The target is the putative beta-lactamase-inhibitor-like PepSY-like domain-containing protein from Mesonia.

Target sequence: MKLFYFLSIYLLLIACKEEDDHSFTTVPSVVASTFQSNFQNTIGLEWEVAGKNFEAEFELASIEYKALFNKKGELLKYKKDFHYSKLPKHLQQILNENFELHQIDKIEQIHIKGKKYYQLEIEQSFTELKKLFNENGNLINTIPIWD

Starting minibinder sequence: QQELTPEQFNQAERNIDQALANGQMSPEAAIAEIDALLAILEAQASPGETLDQLQDRRSIERRLLRRRARTARQ

Modelled complex:
């Protein structure tokens, strides 16, 4: 019989790493309403509890998003995958001067209270660096990395 | 040698989601379709790709794997 399916522990470990398996969360109607007002034509929507808040993970126009709402339905922050070529020019220069560009594994644009930040995952030999920059290219250490 | 654009991957993912929701595709068949998409995506890697293209491939791979894991729970 199909012992390979039973030995698919590797797939379960991948799913646990993604953490999608934990959260088919029902959210307050006001959170769902605010989500729909801000994001139309989404696919793959999944909700998780994040402390007192609710985190949506979804796709919109072929782009991965996350959005965080409080229980009152306020959109606290959101982020999306973002292209290097669309970064502010001097941030592109800073990255090109300080990193091998092929080491940049992921770029996300984060929106918090009307301000934009750029979160990077940079692959180095045996480590992964996670950095957050503002629009001016300054490193930000006062805002936690958002996974 | 199939090559798909990011929009074509997204459309294929929408088609899988719809077919699962409508009962027109079993979870096993959906996983097979996702694995075929992952194989196409891997074959599209090239030494001359731009950073934007590399980031698109990595993003598409992450969401295909997430979709696969979600489907396997059904």
């Amino acid at each position: 019989m199909k012992l390979f399916y039973f030995l698919s522990i590797y797939l379960l470990l991948i799913a646990c790493k993604e953490e999608d398996d934990h959260s088919f969360t029902t959210v307050p109607s006001v959170v769902a309403s605010t989500f729909q007002s801000n994001f139309q034509n989404t696919i793959g929507l999944e909700w998780e509890v994040a402390g007192k808040n609710f985190e949506a993970e979804f796709e919109l126009a072929s782009i991965e998003y996350k959005a965080l709402f409080n229980k009152k339905g306020e959109l606290l922050k959101y982020k999306k995958d973002f292209h290097y070529s669309k970064l502010p020019k001097h941030l592109q220069q800073i990255l090109n001067e300080n990193f091998e560009l092929h080491q940049i594994d992921k770029i996300e644009q984060i929106h918090i209270k009307g301000k934009k930040y750029y979160q990077l995952e940079i692959e180095q030999s045996f480590t992964e660096l996670k950095k957050l920059f503002n629009e001016n290219g300054n490193l930000i250490n006062t805002i936690p990395i958002w996974d | 040698q199939q090559e798909l654009t990011p929009e074509q991957f997204n459309q294929a993912e929408r088609n899988i989601d719809q077919a699962l929701a409508n009962g027109q595709m079993s979870p096993e068949a959906a996983i097979a379709e996702i694995d075929a998409l992952l194989a196409i995506l891997e074959a599209q890697a090239s030494p001359g790709e731009t950073l934007d293209q590399l980031q698109d491939r990595r993003s598409i791979e992450r969401r295909l794997l997430r979709r696969r894991a979600r489907t396997a729970r059904q």

All structures, and all judgments of whether a change strengthens, weakens or preserves binding, are computed rather than measured.

In round 1, the starting binder serves as the template, the best design so far. Substituting valine in place of Arg58, lysine in place of Arg63 and isoleucine in place of Leu65 reduces predicted affinity. Val58 still touches target Asp105 but cannot keep arginine's salt bridge to it or the hydrogen bond to the target's Ile104 backbone. Lys63 retains the salt bridge to target Glu59 but loses packing. Either loss may contribute.

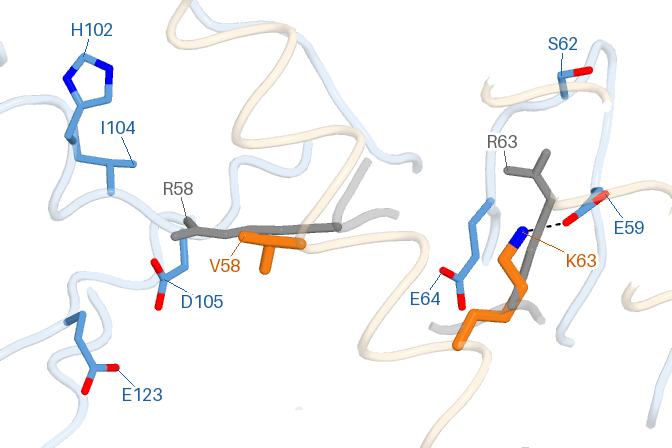
Lysine in place of Arg63 and valine in place of Arg58 near target Glu59, Glu64, Ile104 and Asp105, with old side chains gray, new ones orange and target residues blue. Throughout, dashed lines are the polar contacts of just the one model drawn; the text goes by what most predictions agree on, which may be fewer bonds.

Round 2 puts methionine in place of both Leu51 and Asp52, and serine in place of Arg63. It seems that this set is highly unfavorable to predicted binding. In the template, Leu51 rests against target Tyr84 and Leu101, Asp52 hydrogen-bonds to target Tyr84 and Ser85, and Arg63 pairs with target Glu59. The variant cannot be placed reliably, so its contacts are unknown.

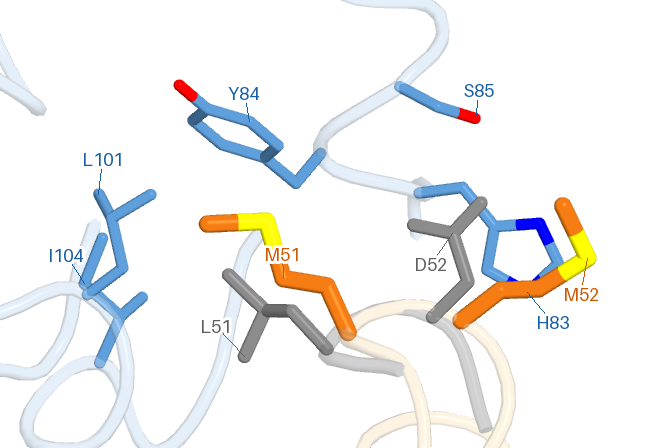
Methionine in place of Leu51 and Asp52, overlaid on the template's pose near target His83, Tyr84, Ser85 and Leu101.

Following round 3, with alanine in place of Glu13, phenylalanine in place of Arg66 and histidine in place of Arg73, the modelled complex is about equally stable, and the template stays. Arg66's salt bridges to target Glu57, Glu59 and Glu64 disappear, as does Arg73's contact with target Phe24. Removing Glu13 may compensate by relieving repulsion from target Glu59, which now pairs with binder Arg14.

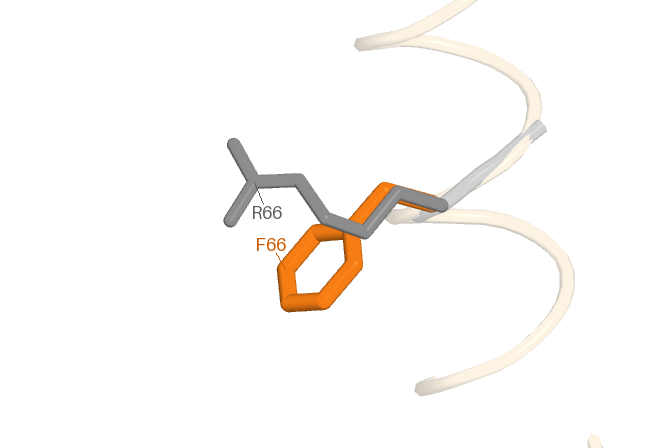
Phenylalanine in place of Arg66, with the old binder overlaid on the new pose and no target residue close enough to draw.

Round 4 tests serine in place of Asp52 and glutamate in place of Arg73 against the target: the prediction is unfavorable. Ser52 keeps neither the packing against target His83 nor the hydrogen bonds to target Tyr84 and Ser85. Glu73 loses contact with target Phe24 and brings negative charge toward an acidic region, a possible further cost.

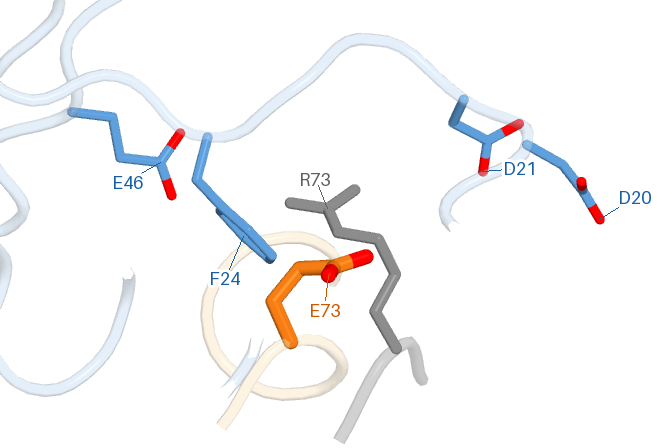
Glutamate in place of Arg73, with target Asp20, Asp21, Phe24 and Glu46.

In round 5, binding with alanine in place of Ser59, tyrosine in place of Arg63 and serine in place of Arg66 is predicted to be much weaker. Ala59 lacks the hydroxyl that bonded to target Asp81, Tyr63 only grazes target Glu59 and Glu64, and Ser66 makes no lasting contact. Withdrawing both arginines from the target's glutamate cluster is a plausible cause.

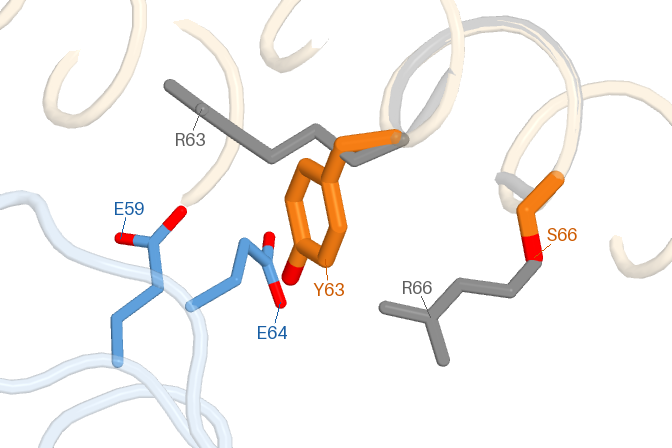
Serine in place of Arg66 and tyrosine in place of Arg63 near target Glu59 and Glu64, with the old binder overlaid on the new pose.

The round 6 substitutions, arginine in place of Gln55 and lysine in place of Leu65, greatly reduce predicted affinity. Gln55 hydrogen-bonds to the target's Tyr84 backbone and lies against target Ile107, whereas Arg55 turns to target Asp81 and Phe82. The binder shifts, and its Arg58 loses the bond to target Ile104. Since binder position 65 stays off the interface, a poor fit of the longer, charged Arg55 is the likelier explanation.

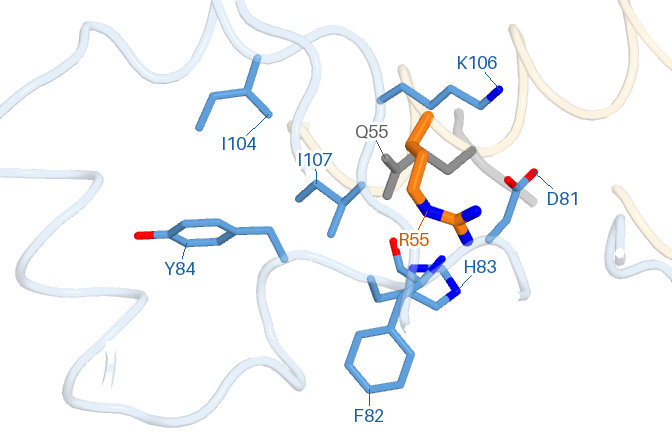
Arginine in place of Gln55, with target Asp81, Phe82, Tyr84 and Ile107.

In round 7, phenylalanine in place of Asn10 and histidine in place of Arg66 appear unfavorable to modelled binding. Phe10 keeps contact with target Ser62 and adds target Glu59, but the shorter, largely neutral His66 forms none of arginine's salt bridges. Binder Arg62 and Arg67 also lose their acidic partners, suggesting that the added packing cannot repay the lost charge pairing.

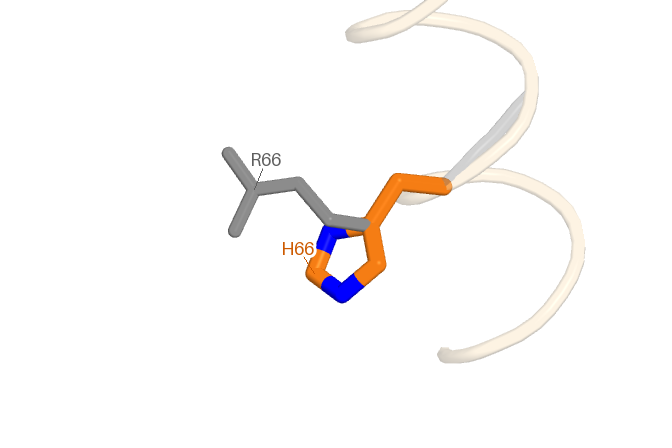
Histidine in place of Arg66, with the old binder overlaid on the new pose and no target residue within drawing range.

Following tryptophan in place of Gln55 and asparagine in place of Arg63 in round 8, the complex is predicted to be less stable. Trp55 packs against target Tyr84, Ile104 and Ile107, but binder Asp52 loses its backbone bonds to target Tyr84 and Ser85, perhaps because the bulky ring displaces the helix. Asn63 offers target Glu59 a hydrogen bond instead of a salt bridge.

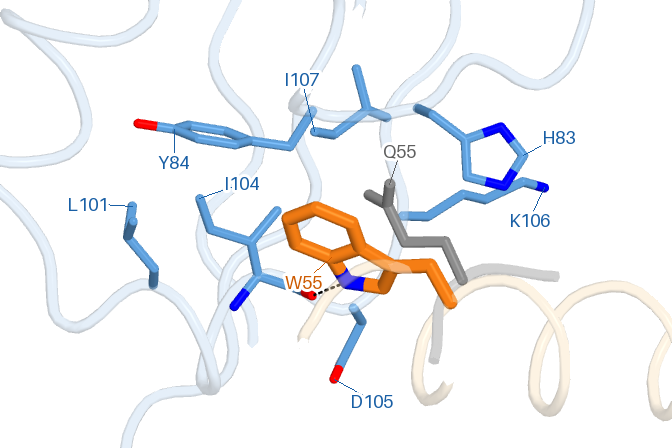
Tryptophan in place of Gln55, with target Tyr84, Ile104 and Ile107.

Round 9 sets alanine in place of Asp52 and leucine in place of Ala69: the computed effect on binding is unfavorable. Binder position 69 has no stable target contact either way. Ala52 gives up aspartate's hold on target His83, Tyr84 and Ser85, and binder Asp56 loses its hydrogen bond to that histidine, so the cost probably arises here.

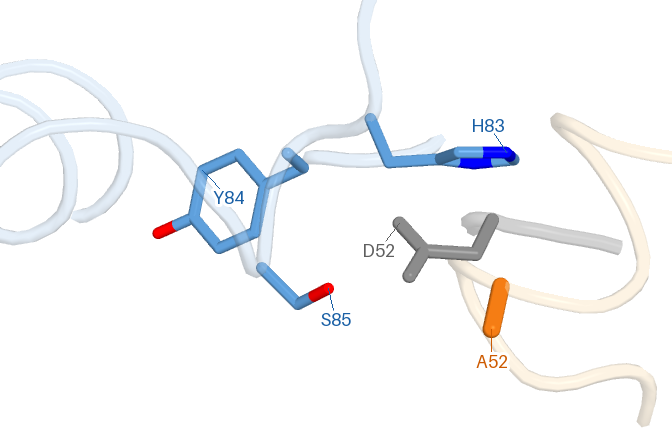
Alanine in place of Asp52, with target His83, Tyr84 and Ser85.

After round 10 puts lysine in place of Arg58, proline in place of Arg70 and glutamate in place of Arg73, predicted binding is far weaker. Lys58 preserves the salt bridge to target Asp105 but not the bond to the target's Ile104 backbone. Pro70 loses the pairing with target Glu46 and may distort the binder's third helix, while Glu73 no longer touches target Phe24.

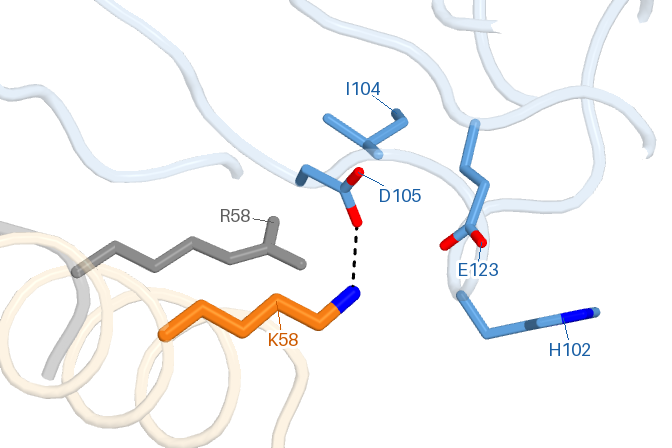
Lysine in place of Arg58, with target His102, Ile104, Asp105 and Glu123.

In round 11, substituting arginine in place of Asn15 and serine in place of Asn22 enhances predicted affinity, and this variant becomes the template. Neither first-helix position steadily touches the target before or after, so direct contacts do not explain the gain. Added positive charge may suit the acidic target surface. As the binder shifts, its Leu51 reaches target Ile104 and its Arg70 loses the salt bridge to target Glu46.

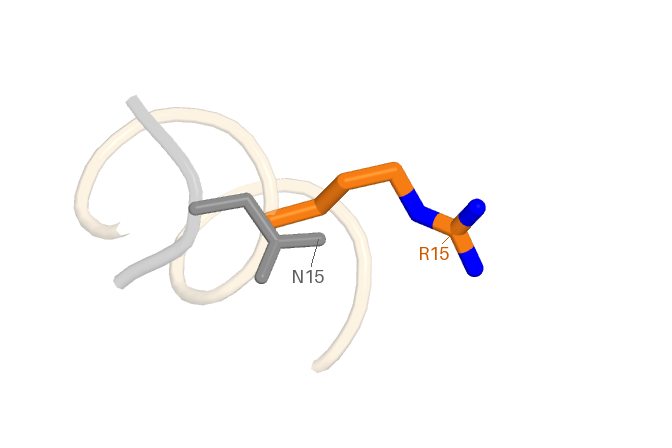
Arginine in place of Asn15, with no target residue near enough to show.

Round 12 introduces serine in place of Thr5 and glutamine in place of Arg14. In the new template, these changes seem unfavorable to predicted binding. Contacts say little: binder position 5 stays off the interface, and position 14 merely trades a glancing contact with target Ser62 for another with target Ile43. The lost positive charge could matter.

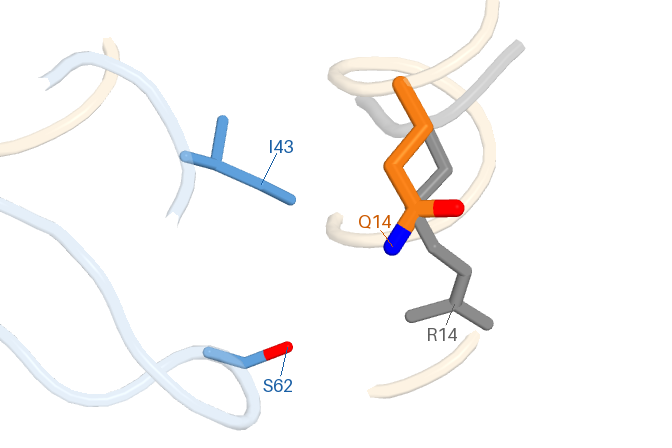
Glutamine in place of Arg14, with target Ile43 and Ser62.

Following round 13, with glutamine in place of Asp52, asparagine in place of Arg63 and lysine in place of Arg70, the modelled complex is far less stable. No dependable binding arrangement emerges. The changes remove the carboxylate that bonds to target Tyr84 and Ser85 and the arginine lying across target Glu59, Ser62 and Glu64, both likelier causes than the loosely engaged binder position 70.

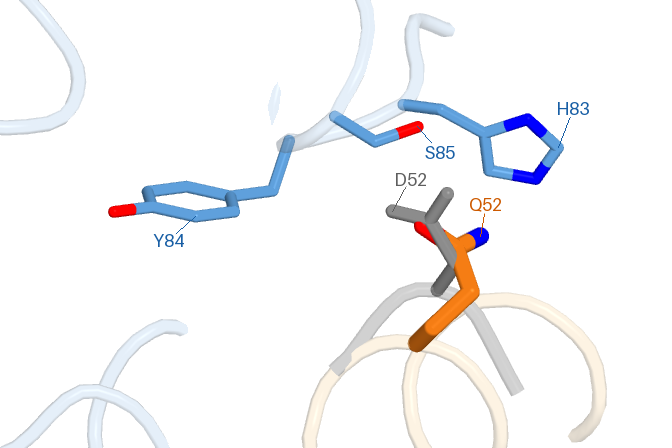
Glutamine in place of Asp52, overlaid on the template's pose beside target His83, Tyr84 and Ser85.

Round 14 tries methionine in place of Asp17 and lysine in place of Leu51: the prediction is strongly unfavorable. Met17 loses only a faint contact with target Ile43. Lys51 still meets target Tyr84 and Leu101 but no longer target Ile104, and placing a charge in this hydrophobic patch is probably costly.

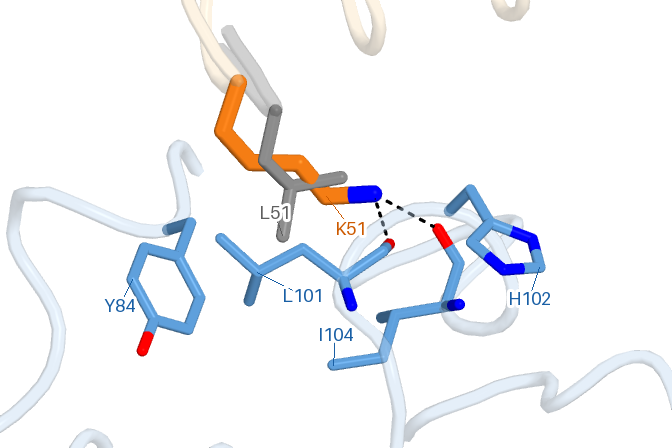
Lysine in place of Leu51, with target Tyr84, Leu101, His102 and Ile104.

In round 15, predicted binding with isoleucine in place of Leu51, glutamate in place of Asp52 and arginine in place of Gln74 is about the same, so the template is retained. Ile51 touches only target Leu101, Glu52 keeps aspartate's charge without its hydrogen bonds, and Arg74 finds no steady partner. New contacts from binder Leu54 and Arg58 to target His102 may offset the losses.

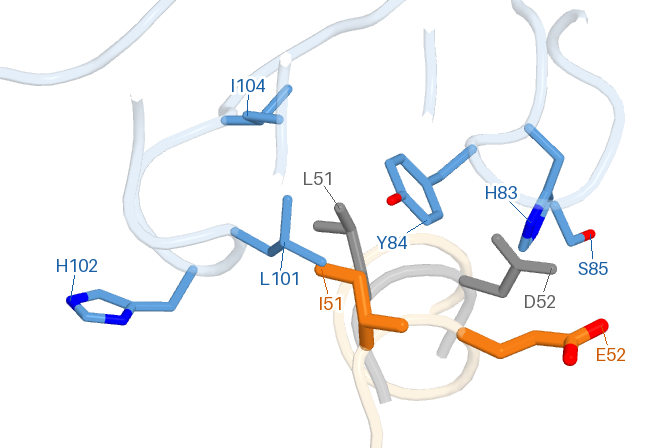
Glutamate in place of Asp52 and isoleucine in place of Leu51, with target His83, Tyr84, Ser85 and Leu101.

The round 16 substitutions, lysine in place of Asn10, phenylalanine in place of Asp17 and valine in place of Gln55, sharply reduce predicted affinity. The variant has no reliable placement, leaving the cause uncertain. In the template, Asn10 hydrogen-bonds to target Ser62 and Gln55 to the target's Tyr84 backbone. Valine's side chain cannot make such a bond and suits helices poorly.

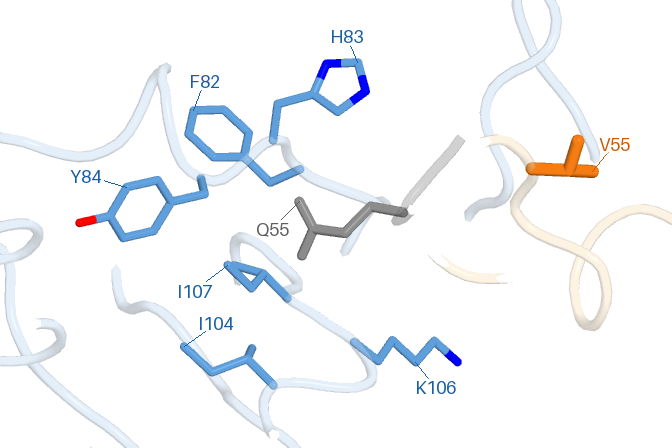
Valine in place of Gln55, overlaid on the template's pose near target Phe82, His83, Tyr84 and Ile107.

Round 17 places threonine in place of Glu3 and methionine in place of both Glu13 and Leu51. It seems that the set is favorable to predicted binding, and it enters the template. Met51 preserves leucine's packing against target Tyr84, Leu101 and Ile104, while binder Gln55 gains a bond to the target's Phe82 backbone. Neither Thr3 nor Met13 steadily contacts the target, but removing negative charge, especially near target Glu59, may help. No single change can be credited.

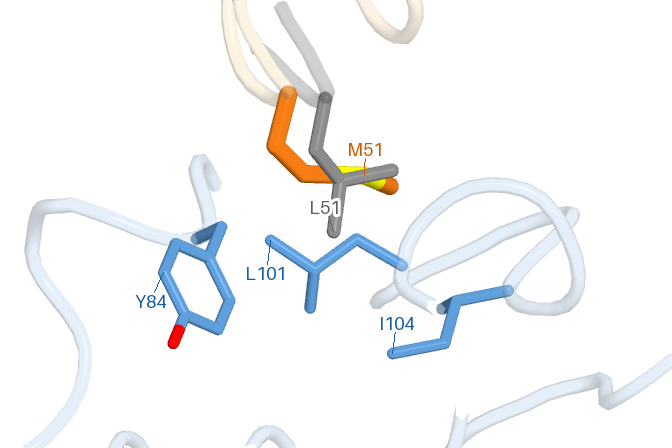
Methionine in place of Leu51, with target Tyr84, Leu101 and Ile104.

The best design overall carries Thr3, Met13, Arg15, Ser22 and Met51 from rounds 11 and 17. It has a confidently modelled interface and is predicted to bind far better than the starting binder.

Final sequence: QQTLTPEQFNQAMRRIDQALASGQMSPEAAIAEIDALLAILEAQASPGETMDQLQDRRSIERRLLRRRARTARQ

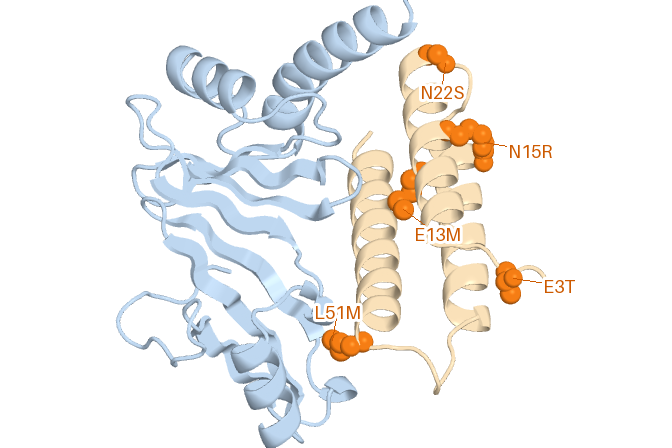
The whole final complex, with the target pale blue, the binder pale orange and side chains that differ from the start as orange spheres.

The predictions favor an interface carried by the binder's third helix. At one end, they favor methionine or leucine at position 51 against target Tyr84, Leu101 and Ile104, an acidic residue at 52 beside target His83 and Ser85, and glutamine at 55 to hydrogen-bond with the target backbone. Further along, they favor arginines, which combine charge, reach and hydrogen bonding. Arg58 pairs with target Asp105, Arg62 with target Glu64 and Asp81, and binder Arg63, Arg66, Arg67 and Arg73 cover the target's Glu46, Glu57, Glu59 and Glu64. On the first helix, Asn10 bonds to target Ser62, and a more positive charge appears useful even without direct contact.

Because every round combines changes, these preferences remain inferences. The predictions argue against lysine at binder position 51, uncharged residues at 52, replacing Gln55, proline within the third helix, and removing interface arginines without compensation or leaving acidic side chains facing the target's glutamates.